Tuning a nanobody against an IPExxxVDY family protein

The target is an IPExxxVDY family protein from Flavobacteriaceae, or possibly one domain of it.

Target sequence: MQIHSLTLDDFSSSNYSLIGIHSTVEDYRLAYFLNLHLQLNLKRSKLDIDLKRKGIDAFFSLYEFTHNTTENSWYLISNYHKNKVVGNNLSLFSESQTVTYLLPERKKVDYFLKLEGDFNSVIINQTIEKINKISQVITSYSIDTNKLKSKESLIF

Starting nanobody sequence: EVQLVESGGGLVQAGGSLRLSCAASGFTLSLYNMDWYRQAPGKQRVVVASITTRGRPKYSNSVKGRFTISRDNAKNTVYLQMNSLKPEDTAVYYCAARPRGTVLTSENLYWGQGTQVTVSS

In silico complex, binder last:
């Protein structure tokens, strides 16, 4: 956060906003519904978000859309990656998966929608209202990024 | 062969300014997020500034308002303008390249050799 070089008004609305989405559908289906309801063109990025930490590689799906005239950008981001334990599944009771979260402090959130650019609170609230009308979405809400412990994970 | 070479470090009095440069070769800078780290004596290396491929800077709280990161993709070079320097800014400063999509805390960054910045009181 750039407190000394920017006022909160200069920083907050023109930097980024974060919306948490609770939905059990697959990432490509959620992207489709978001495109339909928000009039976007989210496309799967050729590169997933890559987190390498303590010998674990984790990849989080990324869909992105940037308006060609405003530089406003939309990112749909998966919050978890299931790691499979290699070569050790000899039992029906083996839970060989570990889960890596992009934001461990928000484990219950399935997806994040990150908005970079000139988005005011009216647009954010309207966006949340439209997302909540999607029948495959359980709920969505704004996330206060000042309270996040893993802010670096959203710099990709 | 990927190479990052930092320059512009030195000795400066408190309140002074320095401009660090990071020249990149062996890759196209425009495809990489670029980070500046510093390592003070006896401390871990920590990020102080980052700039995305789209030119969007981020700063740690300790340097906000004093440091400015910028990139010049045509010259394959990244800069760190450091103003109002304090003795606690004394460290080796490292430039790092991070492919687009790799989060800031990734362990597999390309690193420069570092340049020493010393701020005397």
């Amino acid at each position: 956060m750039q407190i000394h070089s920017l006022t909160l008004d200069d920083f907050s609305s023109s930097n980024y906003s974060l919306i948490g989405i609770h939905s059990t559908v697959e990432d490509y289906r959620l992207a489709y519904f978001l495109n339909l309801h928000l009039q976007l063109n989210l496309k799967r990025s050729k590169l997933d978000i890559d987190l390498k930490r303590k010998g674990i590689d984790a990849f989080f799906s990324l869909y992105e859309f940037t308006h060609n005239t405003t530089e406003n950008s939309w990112y749909l981001i998966s919050n978890y990656h299931k790691n499979k334990v290699v070569g050790n599944n000899l039992s029906l009771f083996s839970e060989s998966q570990t889960v890596t979260y992009l934001l461990p402090e928000r484990k219950k959130v399935d997806y994040f929608l990150k908005l970079e650019g000139d988005f005011n609170s009216v647009i954010i609230n309207q966006t949340i209202e439209k997302i909540n009308k999607i029948s495959q979405v359980i709920t969505s809400y704004s996330i206060d990024t000042n309270k996040l412990k893993s802010k670096e994970s959203l710099i990709f | 062969e990927v190479q990052l070479v930092e320059s512009g470090g030195g000795l400066v009095q408190a309140g002074g300014s320095l401009r660090l440069s990071c020249a990149a070769s062996g890759f196209t800078l425009s495809l990489y997020n670029m980070d500046w780290y510093r390592q003070a004596p006896g401390k871990q290396r920590v990020v102080v500034a980052s700039i995305t491929t789209r030119g969007r800077p981020k700063y740690s709280n300790s340097v906000k308002g004093r440091f400015t990161i910028s990139r010049d993709n045509a010259k394959n070079t990244v800069y760190l303008q450091m103003n109002s320097l304090k003795p606690e800014d004394t460290a080796v400063y490292y430039c790092a390249a991070r492919p687009r999509g790799t989060v800031l805390t990734s362990e597999n960054l390309y690193w420069g050799q570092g340049t020493q910045v010393t701020v005397s009181s």

The site on the target includes a strand running from I49 to R53, the acidic strand residues E64 and E116, and the end of the chain, from E152 to F156. The nanobody reaches it mainly through two loops, CDR2 and CDR3. Residues are numbered sequentially along each chain, without an antibody numbering scheme.

Every structure and binding effect here is computed rather than measured. Each mutant is compared with the parent, meaning the best design so far.

1. What does S to D at position 106 do? Prediction: the mutant binds more weakly. In the parent, this CDR3 serine only grazes the target's K52. An aspartate might seem a natural partner for a lysine, but the mutant cannot be placed reliably on the target, so its contacts offer no explanation. S106 stays.

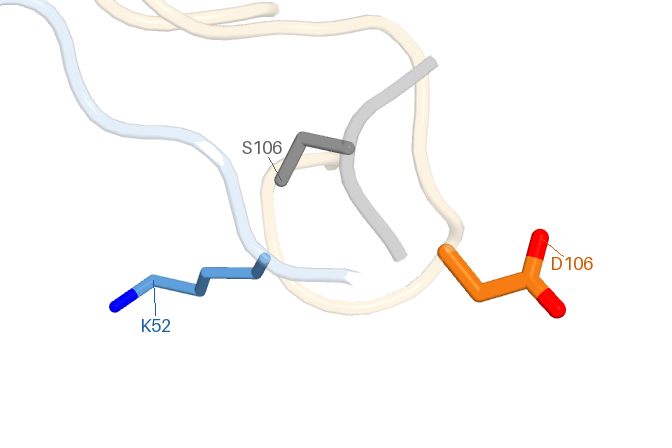
S to D at position 106 near target K52, with the old side chain in gray, the new one in orange and the target in blue. Only one of the repeated predictions is pictured each time, with dashes for its possible hydrogen bonds; the text goes by what most predictions agree on, which may be fewer bonds.

2. How about R to Y at position 100? Prediction: weaker binding than the parent. R100, in CDR3, forms a salt bridge with the target's E64. The tyrosine's position is uncertain, but a neutral ring cannot supply that charge pairing, which is the likely cost.

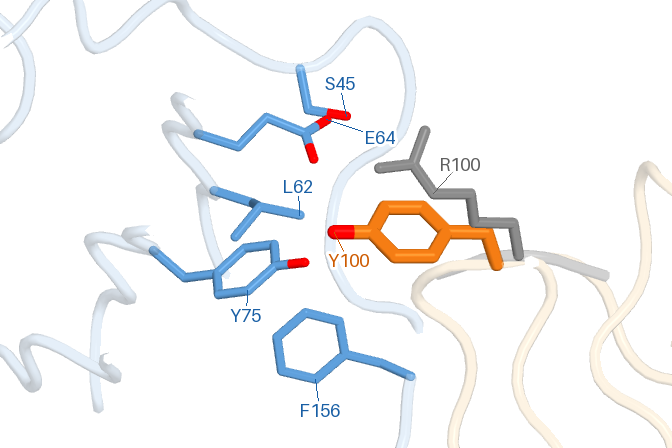
R to Y at position 100, with target L62, E64, Y75 and F156.

3. What follows from V to Y at position 103? Prediction: the nanobody binds more weakly. V103 in CDR3 makes a backbone-to-backbone hydrogen bond with target D50 and rests against L51 and S153. No dependable model of the mutant complex emerges, though a plausible reading is that the ring is too bulky for a spot that fits valine.

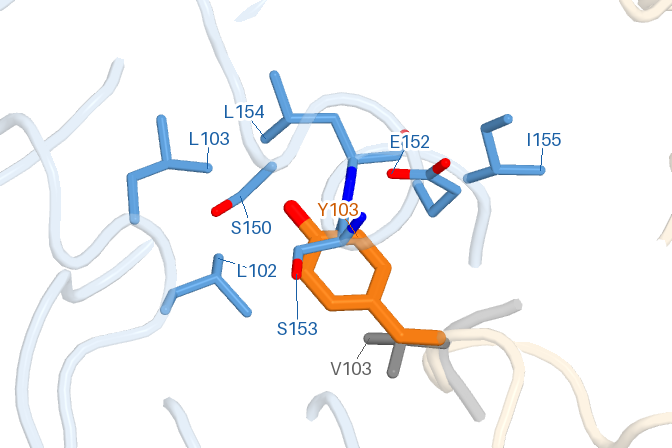
V to Y at position 103, with target L102, E152, S153 and I155.

4. Does R to L at position 98 change binding? Prediction: yes, it weakens. This CDR3 arginine donates a hydrogen bond to the backbone of target I155. A leucine side chain has no donor to offer, which may explain the result, although the mutant's own contacts are unresolved.

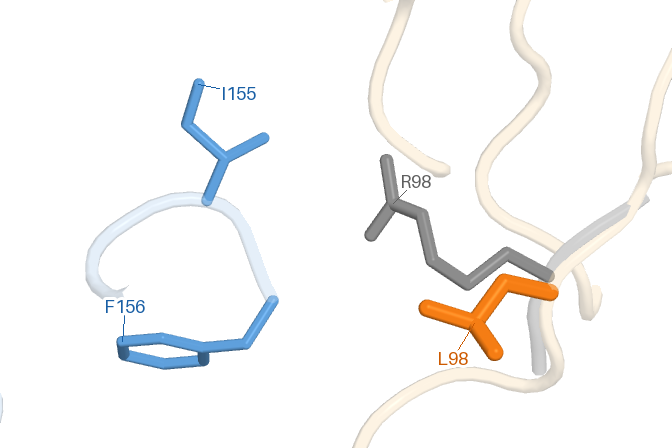
R to L at position 98, beside target I155 and F156.

5. What about N to L at position 33, in CDR1? Prediction: this mutant binds more weakly. The parent's N33 just brushes F156, the target's last residue. Leucine could in principle sit against that ring, but the mutant has no trustworthy bound arrangement, and so faint an original contact leaves the cause open.

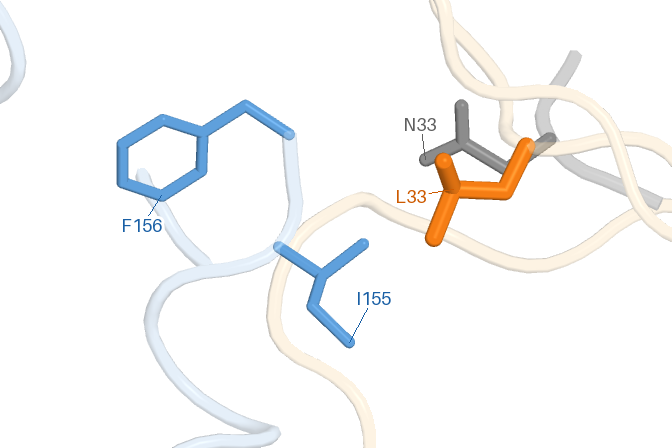
N to L at position 33, beside target I155 and F156.

6. How does L to K at position 104 fare? Prediction: binding is weaker. L104 in CDR3 lies against target E152 and I155, and its backbone hydrogen-bonds to that of I155. Where the lysine would go is unclear. Putting a charge beside the nonpolar I155 probably costs more than any attraction to E152 returns.

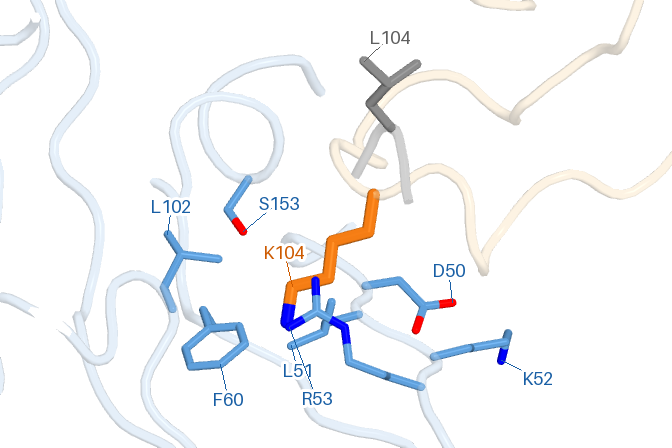
L to K at position 104, with target D50, L51, K52, R53 and S153.

7. And L to Y at position 104? Prediction: the mutant binds more weakly than the parent. Tyrosine offers a broad, uncharged surface, yet it yields no convincing fit to replace leucine's contacts with target E152 and I155. Taken with the lysine result, this suggests that shape matters here as well as charge. The starting design is still the parent.

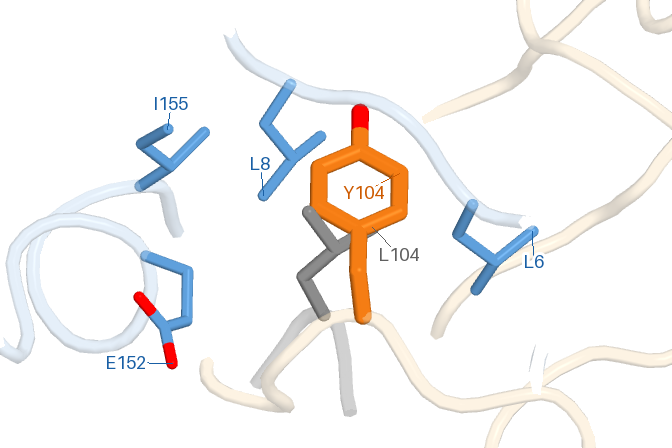
L to Y at position 104, with target L6, L8, E152 and I155.

8. What happens with R to N at position 56, in CDR2? Prediction: the mutant binds more tightly, and it becomes the parent. The arginine lies against target E116, forms a salt bridge with it and hydrogen-bonds to the backbone of E71. Asparagine trades these for a hydrogen bond to E116, while the nanobody's R54 gains contact with target Y75. A shorter side chain may let the loop settle better, outweighing the lost salt bridge.

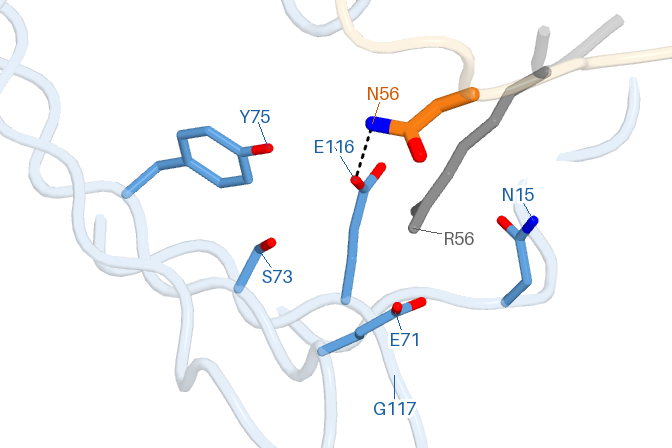
R to N at position 56, with target N15, E71, Y75 and E116.

9. Where does S to L at position 106 lead? Prediction: to weaker binding. Serine has only a glancing contact with target K52, and the leucine mutant cannot be positioned with confidence. With both aspartate and leucine disfavored, this part of CDR3 may need a small residue, though the contacts do not show why.

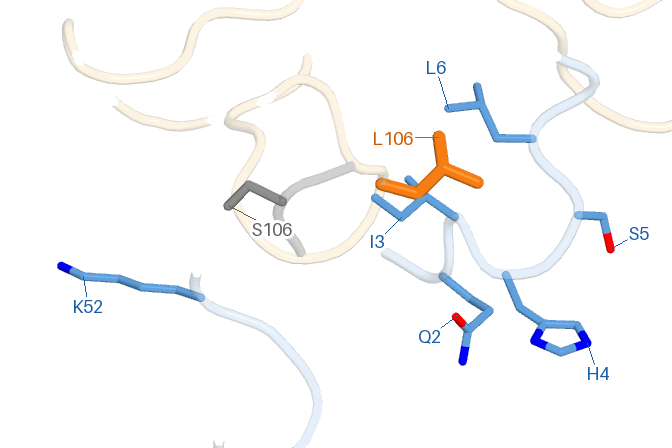
S to L at position 106, with target I3, H4, L6 and K52.

10. What does L to K at position 104 do in the parent carrying N56? Prediction: it binds far more weakly. Here L104 nestles against target F11, E152 and I155, with backbone hydrogen bonds to the last two. The lysine mutant has no reliable placement. F11 and I155 make a greasy setting that presumably suits a charged group poorly.

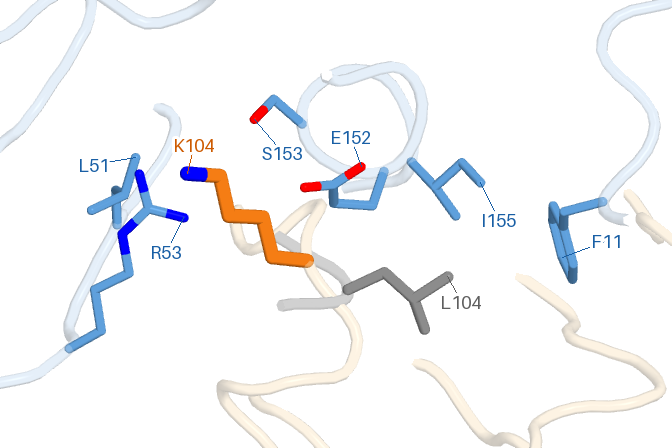
L to K at position 104, with target F11, E152, S153 and I155.

11. What comes of T to G at position 105? Prediction: tighter binding, so G105 is carried forward with N56. This CDR3 threonine hydrogen-bonds to target R53 and leans on E152, whereas glycine only skims L6 and R53. Next door, however, the backbone of the nanobody's L104 gains a hydrogen bond to R53. Glycine's small size and flexibility may let the loop take a more favorable path.

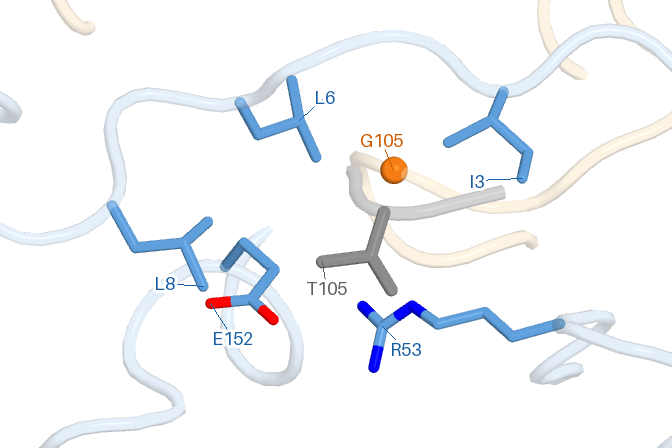
T to G at position 105, with target L6, L8, R53 and E152.

12. How about L to G at position 104? Prediction: the nanobody binds much more weakly. The parent's leucine touches target F11, E152 and I155, while its backbone bonds to R53, E152 and I155. Glycine could in principle keep the backbone bonds, yet no credible complex results. The leucine side chain therefore looks like an anchor, and it stays.

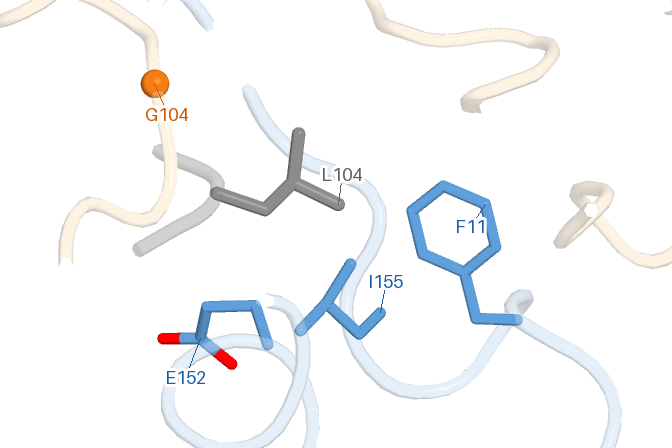
L to G at position 104, with target F11, E152 and I155.

13. What is the effect of K to Y at position 58, in CDR2? Prediction: the mutant binds more tightly and takes over as parent. Lysine rests against target F11, S14 and I155. Tyrosine keeps F11 and I155, exchanges S14 for N15 and Y16, and adds hydrogen bonds to K114 and E116. It seems well matched to this mixed patch, with a ring for the nonpolar surface and a hydroxyl for the charged groups.

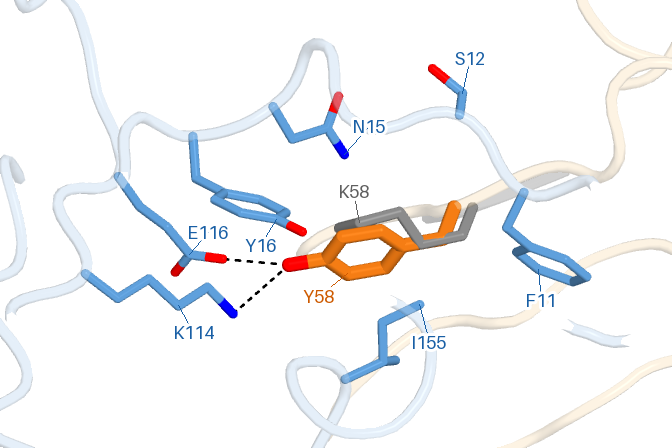
K to Y at position 58, with target F11, N15, Y16, K114, E116 and I155.

14. How does V to H at position 103 turn out? Prediction: binding is far weaker. Histidine retains valine's contacts with target L51 and S153 and also reaches E152, but the backbone hydrogen bond to D50 disappears. So does the one between the nanobody's E107 and target K52. The larger ring probably pries CDR3 off the target strand, which would also fit the tyrosine result here. V103 stays.

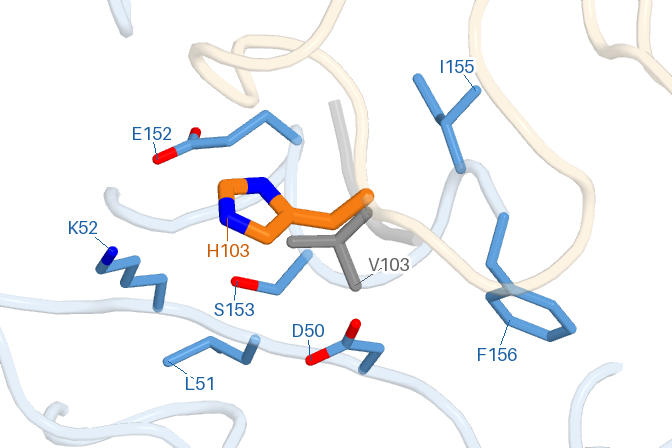
V to H at position 103, with target D50, L51, K52, E152 and S153.

15. What about N to S at position 56? Prediction: the mutant binds more tightly, and S56 is kept. Asparagine both presses against target E116 and hydrogen-bonds to it, while serine keeps just the hydrogen bond. Elsewhere, the nanobody's framework residue N61 gains a hydrogen bond to target D10. The trend from arginine to asparagine to serine suggests that less bulk here helps neighboring parts of the nanobody seat themselves.

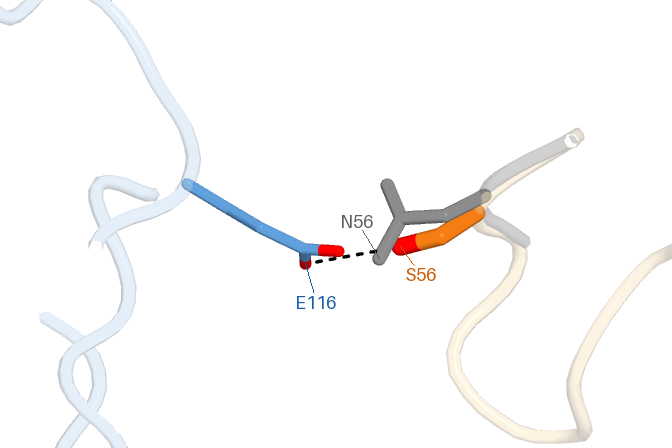
N to S at position 56, beside target E116.

The best design overall combines R to S at position 56, K to Y at position 58 and T to G at position 105. It is predicted to bind far more tightly than the starting nanobody, and its interface is modelled with confidence.

Final sequence: EVQLVESGGGLVQAGGSLRLSCAASGFTLSLYNMDWYRQAPGKQRVVVASITTRGSPYYSNSVKGRFTISRDNAKNTVYLQMNSLKPEDTAVYYCAARPRGTVLGSENLYWGQGTQVTVSS

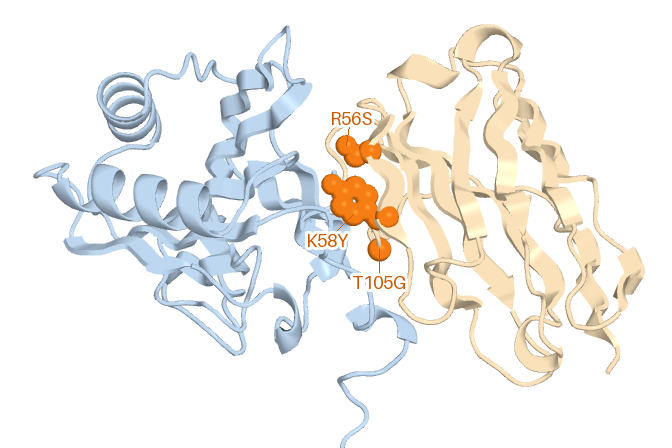
The final complex, with the target in pale blue, the nanobody in pale orange and the side chains that differ from the start as orange spheres.

So what does this target want from a binder? In CDR3, the predictions favor backbone pairing with the target strand: G101 and V103 with target D50, and E107 with target K52. They favor a compact valine at 103, a leucine at 104 against target F11 and I155, glycine at 105 and a small serine at 106. Arginines are preferred at 98, for the backbone of target I155, and at 100, for the charge of target E64.

In CDR2, the predictions favor a small hydrogen-bonding residue at 56 facing target E116, and a tyrosine at 58 that serves both nonpolar and charged neighbors. In the final model, the nanobody's R54 adds a salt bridge to target E64, and framework residues V47, S60, N61 and K64 meet the target loop from D10 to S14.

The changes to avoid, on these predictions, are rings at 103, lysine, tyrosine or glycine at 104, larger residues at 106, leucine at 33, and loss of the arginine at 98 or 100.